Substitutions in a minibinder against a Crp/Fnr family regulator

The starting design is an 80-residue helical minibinder that sits with its first two helices, and the loop between them, against a patch of strands and loops on the target. That target is a Crp/Fnr family transcriptional regulator from Bacteroidales, possibly just one domain of it. All structures and outcomes here are model predictions, and none has been checked by experiment.

Target sequence: MSIQFDIAKQIIAETCPNRKLKLENICLFADIIQPKKYQKGDIILNEGDICNCLFYIEKGFIRQHYLKHDKDVIEHLACEKDVVWCIDSYFNREPTHLMMDAVENSVLWEISRDIMEELSDANGDIVLCGLACSHLFVQ

Starting binder sequence: MSEKNKEELQKRLKKIAKYIKEDGVDISSENLKKVILSIAAKYIPPGSSEFKAYKQAVDKIFEEDPSPEKAIELIQKLVQ

On binder helix 1, R12 and K15 form salt bridges with target E80, and K15 also reaches target E104 and the backbone of G60. Binder I16 and Y19 rest against target F61, with Y19 extending to L77, V103 and R63. In the binder's loop, D26 and I27 run alongside target I74. On helix 2, binder N31 meets target E75, binder V35 lies against target H76 and L77, and binder K42 pairs with target D82.

Each mutant is compared with the parent, meaning the best design so far. Substitutions are always in the binder.

1. Y43R replaces a helix 2 tyrosine that only grazes target K81. Would dropping it from the panel mean missing a better binder? Result: No, predicted binding declines, and the parent stays. R43 gains a salt bridge with target E14, so the new contact does not explain the loss. An exposed ion pair may repay little of the cost of shedding water.

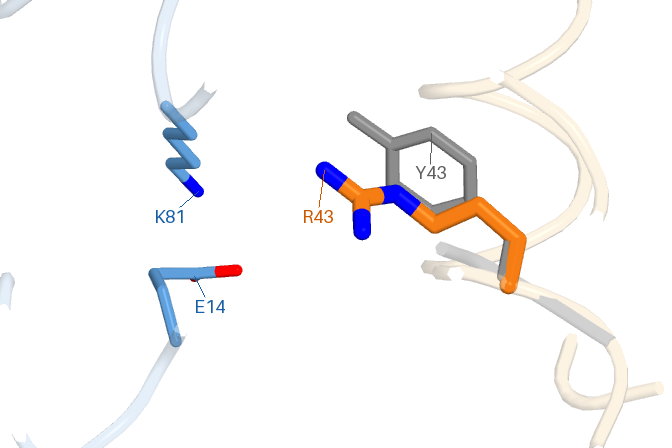
Y43R near target E14 and K81, with the old binder laid onto the new pose; in the close-ups the old side chain is gray, the new one orange and target residues blue. These views use one predicted model apiece and draw its polar contacts as dashes; the text follows the consensus of the predictions, so the two can differ.

2. K15R changes the helix 1 lysine that bridges target E80 and E104 and hydrogen-bonds to the G60 backbone. Is there any binding penalty? Result: Probably, though the prediction is uncertain, and the parent is kept. R15 makes the same contacts as lysine. They offer no explanation, although the broader guanidinium group might fit less comfortably.

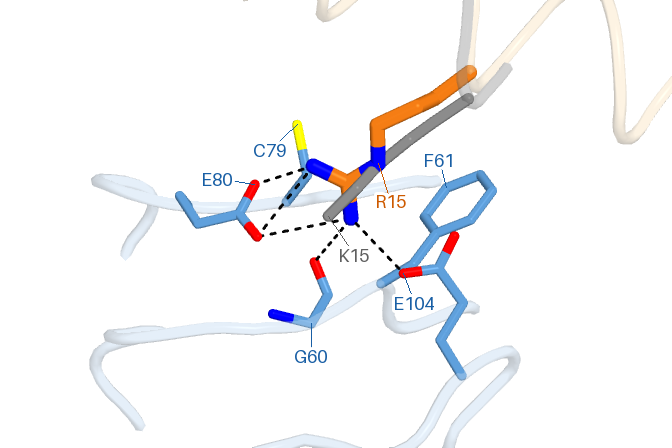
K15R with target G60, F61, E80 and E104.

3. V25W puts tryptophan in the loop, where valine just brushes target I74. How does it look for binding? Result: Very poor; predicted binding deteriorates sharply. W25 spreads across target R63, I74, L77 and V103, but binder K15 loses its links to target G60 and E80, and binder R12 leaves target C79 and gains E104. The bulky ring seems to win its contacts by disturbing helix 1.

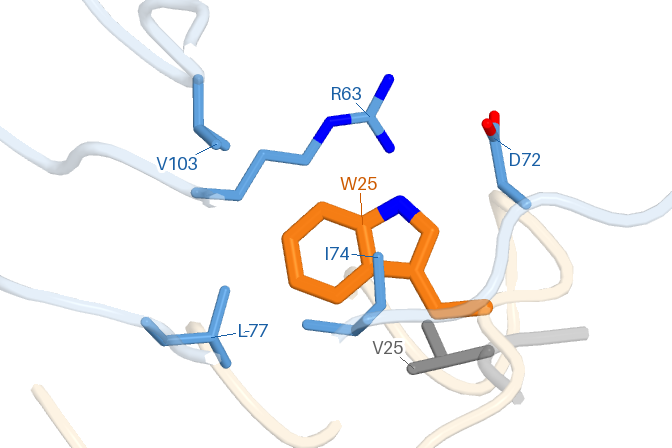
V25W with target R63, I74, L77 and V103.

4. N31R lengthens a helix 2 residue that rests against target E75. Would leaving it out forfeit a better binder? Result: No, modelled binding falls steeply. R31 does form a salt bridge with E75, but binder V35 loses contact with target H76. A longer side chain here may keep helix 2 from settling against the strand, even when its charge is complementary.

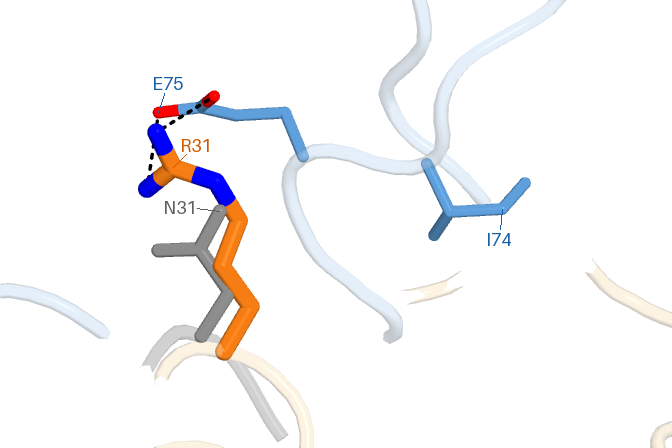
N31R beside target I74 and E75.

5. I16Q swaps a helix 1 isoleucine lying against target F61 for a polar residue. Does it carry a binding penalty? Result: Yes, a penalty is predicted. Q16 still touches F61, so the difference likely lies in the quality of the contact: an amide gives up water to sit by the ring, whereas a hydrocarbon benefits from burial.

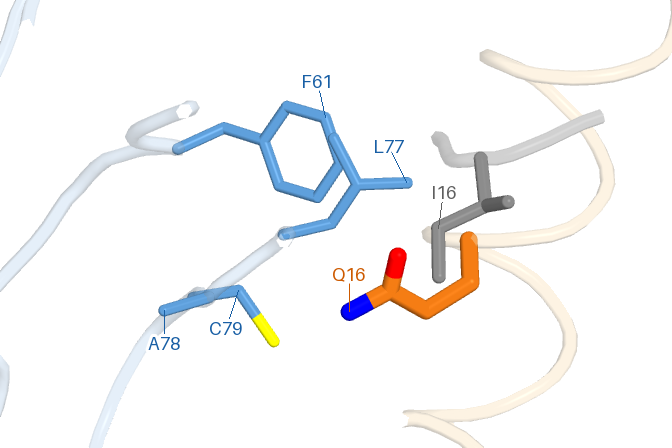
I16Q with target F61, L77, A78 and C79.

6. K15E reverses the charge on the lysine that engages target G60, E80 and E104. What is the outlook for binding? Result: Bleak, with a large predicted loss. The lysine's contacts vanish, and E15 sits close to the like charge of target E104. Binder R12 takes up G60 and E104, but apparently cannot make up for the repulsion and the missing lysine.

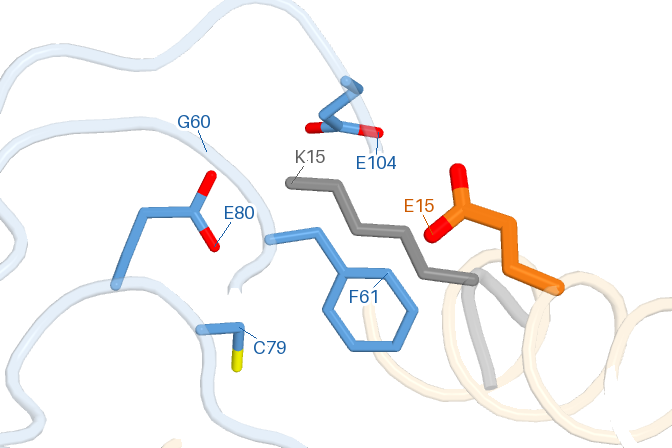
K15E with target G60, E80 and E104.

7. K15F puts an aromatic ring in place of that same lysine, while S38N enlarges a helix 2 serine that skims target D82. Would skipping this mutant mean missing a better binder? Result: No, binding is expected to decline. F15 lies against target F61 and V103, and N38 hydrogen-bonds to D82. Binder R12 again reaches G60 and E104, and binder Y19 loses F61. The ring may crowd Y19 while sacrificing the lysine's salt bridges, but the two substitutions cannot be separated.

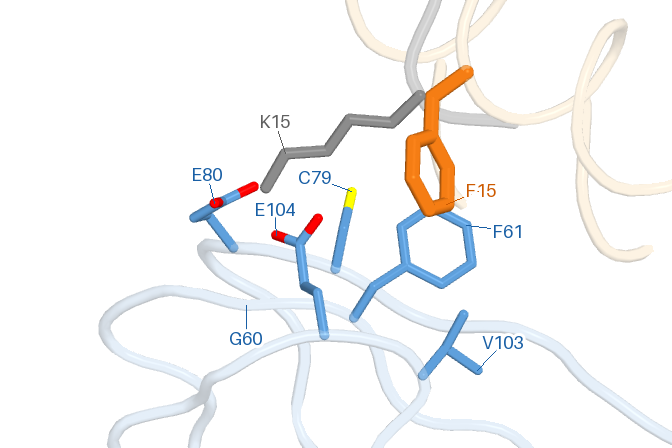
K15F with target F61, E80, V103 and E104.

8. R12K alters the helix 1 arginine that contacts target C79 and E80, and V35I enlarges the valine against target H76 and L77. Is there a cost to binding? Result: None is predicted, and no bonus either, so the parent stays. K12 keeps C79 and bridges to target D82 instead of E80. I35 adds target E75, while binder D26 loses its backbone hydrogen bond to target I74. Both substitutions preserve their chemistry, which may explain the tolerance, though opposing effects could also cancel.

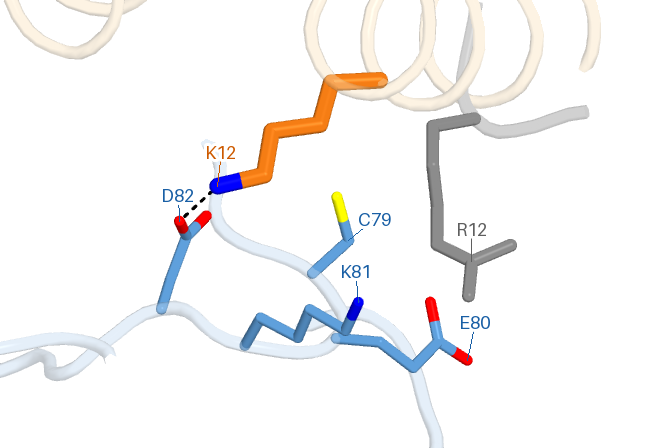
R12K with target C79, E80, K81 and D82.

9. K15L removes the charge facing target E80 and E104. D26P changes a loop residue that touches target V73 and shares a backbone hydrogen bond with I74. How does the pair look for binding? Result: Very poor; predicted binding is far weaker. The mutant finds no reliable placement, so its contacts cannot be read. Leucine cannot form salt bridges, and proline restricts the backbone and lacks an amide hydrogen; either or both could be responsible.

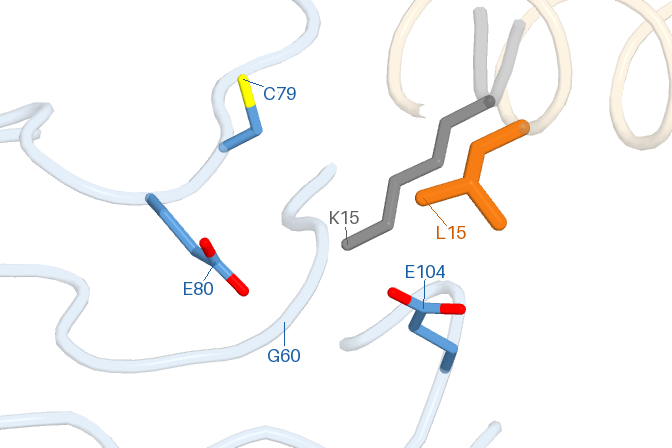
K15L with target G60, C79, E80 and E104.

10. K14R changes a helix 1 lysine with no lasting target contact, and S38T adds a methyl group to the serine skimming target D82. Would passing over this mutant lose a better binder? Result: Yes, keep it; it is predicted to bind better and becomes the parent, carrying both substitutions forward. R14 stays clear of the target, and T38 lightly touches target D82 and F137. Threonine may fill a small gap and arginine may steady the helix, but these faint contacts cannot assign the credit.

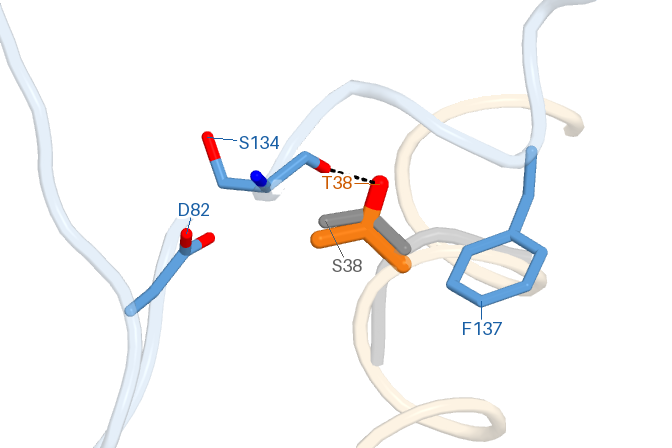
S38T with target D82, S134 and F137.

11. N31L and I39L place leucines on helix 2, where asparagine meets target E75 and isoleucine grazes target C79. Does binding suffer? Result: Yes, the predicted penalty is heavy. L31 contacts target I74 and E75, and L39 still only grazes C79. Binder D26 loses its hold on target V73 and I74, and binder K15 its contact with target F61. Together with N31R, this suggests that position 31 dislikes larger side chains, although I39L may share the blame.

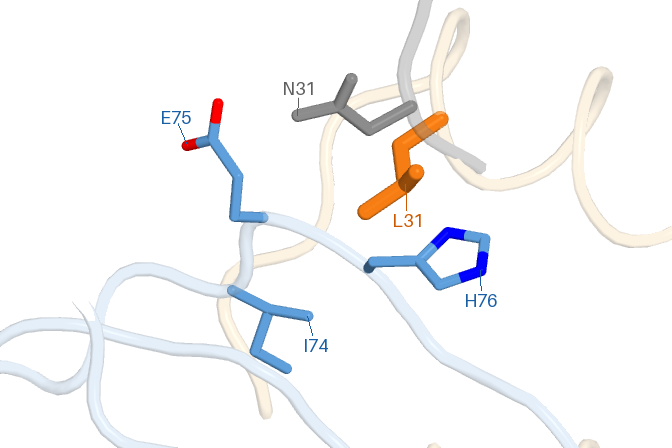
N31L with target I74, E75 and H76.

12. V35A shortens the valine against target H76 and L77, and L37D puts an acid where leucine brushes target F137. What are the prospects for binding? Result: Poor; computed binding deteriorates greatly. A35 scarcely reaches L77, D37 makes no persistent contact, and the binder's loop rearranges its contacts. Lost hydrophobic packing at 35 is a plausible cause, but aspartate also tends to destabilize the middle of a helix.

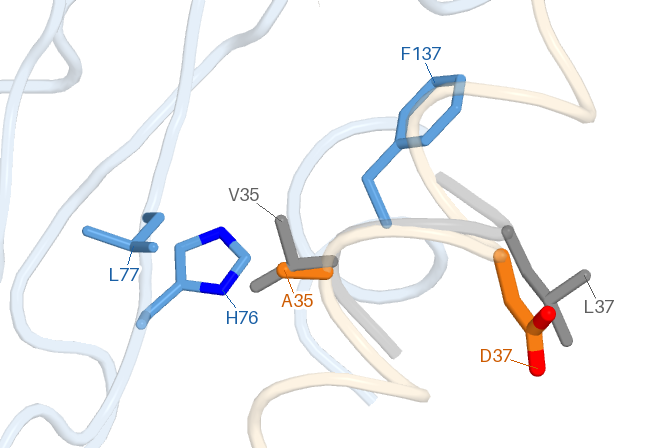
V35A and L37D with target H76, L77 and F137.

13. K34R replaces a helix 2 lysine that faintly touches target V138, and V35I returns at the position facing target H76 and L77. Would omitting this pair mean missing a better binder? Result: No, predicted binding declines. R34 hydrogen-bonds to H76 and the backbone of target E75, and I35 keeps the valine's contacts. On helix 1, however, R12 no longer lies against target E80, nor K15 against target E104. V35I appeared in a neutral mutant earlier, which casts suspicion on K34R without isolating it.

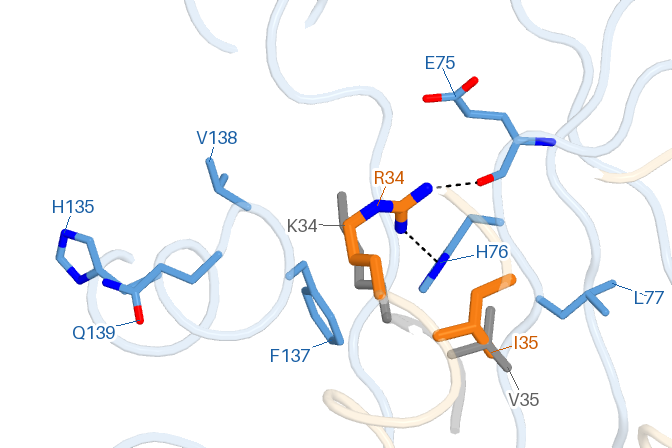
K34R and V35I with target E75, H76, L77 and V138.

14. I39H brings a polar ring to helix 2, where isoleucine makes only glancing contact with target C79. Is there any binding penalty? Result: None; the prediction is a bonus, and this mutant becomes the parent. H39 rests against C79 and hydrogen-bonds to the backbone of target L77. The pose shifts: binder R12 trades its salt bridge with target E80 for one with D82 and bonds to the E80 backbone, while binder Y19 gains target I74. Histidine likely succeeds by combining packing with a hydrogen bond that an aliphatic side chain cannot make.

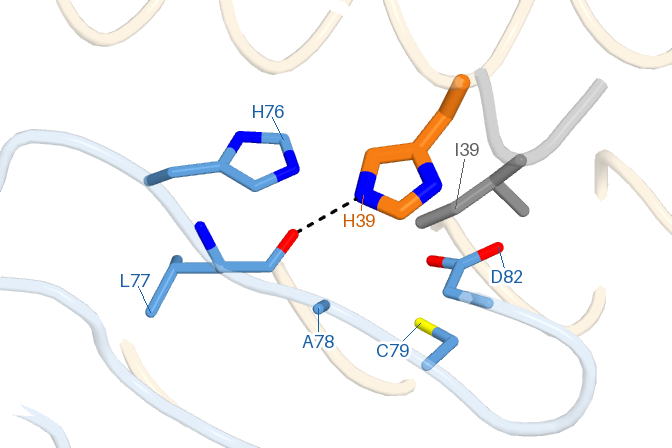
I39H with target H76, L77, A78 and C79.

15. R12Y replaces the arginine now engaging target C79, E80 and D82, and H39I reverts the histidine contacting target L77 and C79. How does this combination look for binding? Result: Very poor, with a steep predicted drop. Y12 lies against C79 and hydrogen-bonds to its backbone and to D82, but offers no salt bridge. I39 falls out of contact. Undoing the histidine's gain probably explains part of the loss, and its size hints that the charge at 12 matters too.

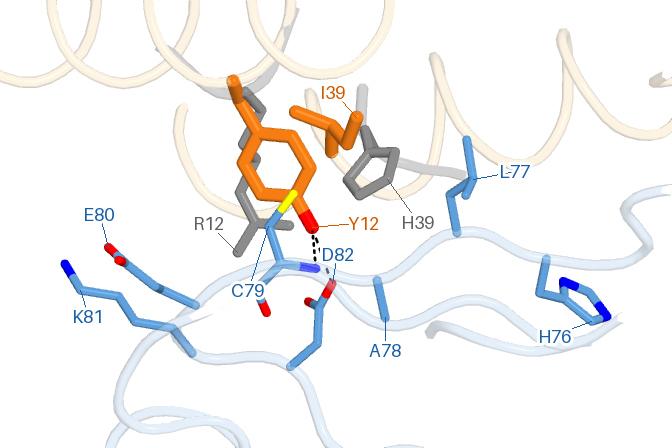
R12Y and H39I with target L77, C79, E80 and D82.

16. K15R revisits the lysine contacting target G60, F61, E80 and E104, while I16V trims the isoleucine against F61. Would setting this mutant aside cost a better binder? Result: No, modelled binding declines. R15 retains the lysine's partners, but V16 only skims F61 and target L77. Binder Y19 loses its hydrogen bond to target R63, and binder H39 loses target C79. Valine may be too short, though K15R was already doubtful alone.

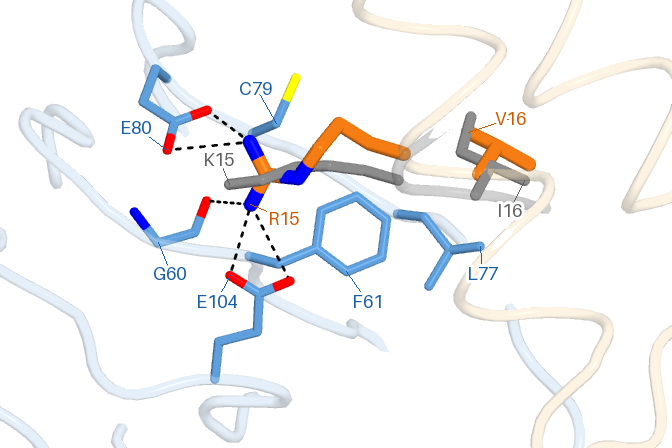
K15R and I16V with target F61, L77, E80 and E104.

17. E8D shortens a helix 1 glutamate that grazes target K81. Y19V removes the ring that contacts target F61, I74, L77 and V103 and hydrogen-bonds to R63. Is there a price in binding? Result: Yes, a penalty is predicted. D8 is out of contact, and V19 keeps F61, L77 and V103 but misses I74 and R63. New contacts from binder I16, D26 and H39 do not compensate. Losing tyrosine's reach and hydroxyl is the likelier cause, though it is not tested alone.

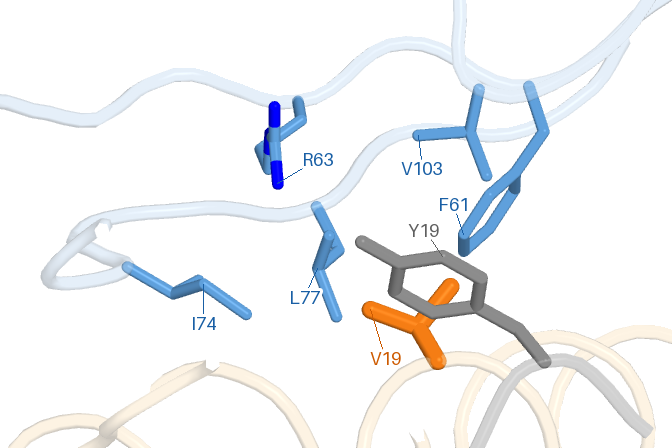
Y19V with target F61, R63, I74, L77 and V103.

18. I72M and V79E change binder helix 4, where neither original residue holds a contact with the target. How do they look for binding? Result: Unremarkable; predicted binding is about the same, and the parent stays. The new side chains also remain off the interface, which likely explains the indifference.

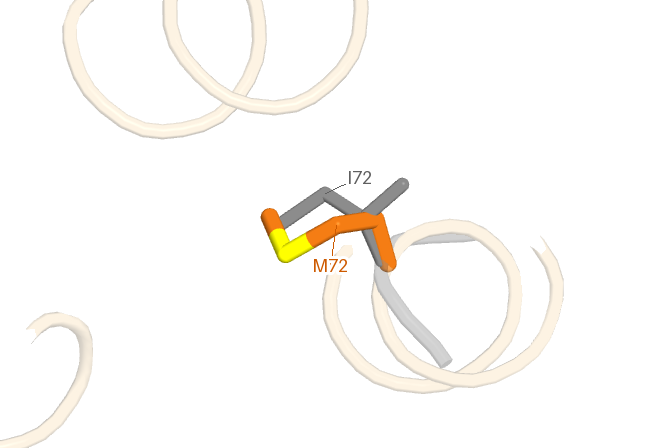
I72M, with no target residue close enough to be drawn.

19. V25A shrinks the loop valine that brushes target I74. Would dropping it mean missing a better binder? Result: No, it is predicted to bind about the same, so the parent is kept. A25 loses the faint contact at no evident cost. Alongside V25W, this suggests that the position contributes little but has limited room.

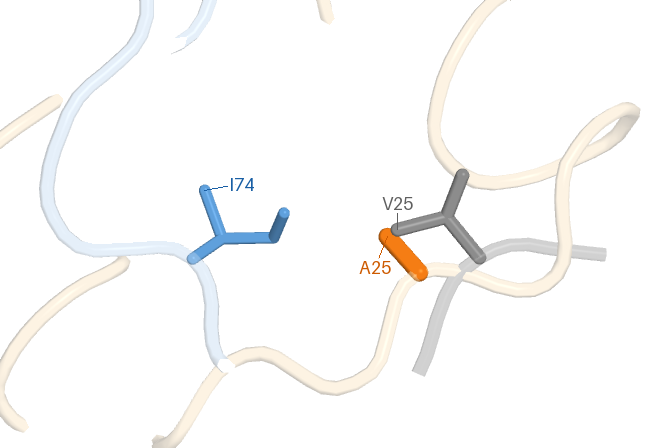
V25A beside target I74.

The best design overall is mutant 14, which carries K14R, S38T and I39H. It is predicted to bind better than the starting design, and its interface is modelled with confidence.

Final binder sequence: MSEKNKEELQKRLRKIAKYIKEDGVDISSENLKKVILTHAAKYIPPGSSEFKAYKQAVDKIFEEDPSPEKAIELIQKLVQ

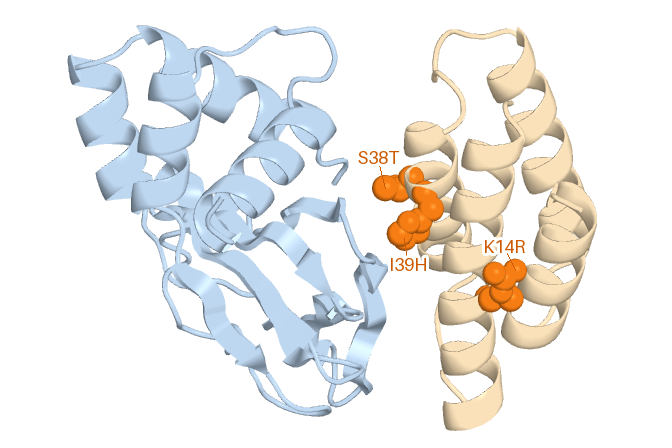
The whole final complex, with the target pale blue, the binder pale orange and side chains that differ from the start as orange spheres.

What does this target want from a binder? The predictions favor positive charge facing its acidic E80, D82 and E104. Lysine looks best at binder position 15, while position 12 appears to accept arginine or lysine. The hydrophobic patch around target F61, I74, L77 and V103 favors isoleucine at binder 16 and tyrosine at 19, whose hydroxyl also reaches target R63. Binder I27 covers I74, and binder K42 ends up engaging target E14 and the K81 backbone, though neither position was varied.

Along the target strand from I74 to A78, the predictions favor compact side chains that pack closely or bond to the backbone. In the final model, binder N31 hydrogen-bonds to the backbone of I74, binder V35 and T38 rest against H76, and binder H39 bonds to the backbone of L77. That histidine is the only predicted gain traced to a single substitution.

The predictions argue against an acid at binder 15, a polar residue at 16, a bulky ring at 25, and arginine at 31 or 43. Paired substitutions also counsel caution over proline at 26 and smaller side chains at 16, 19 and 35. Above all, they favor keeping the existing contacts seated, since an added salt bridge or a larger contact patch often accompanies weaker predicted binding.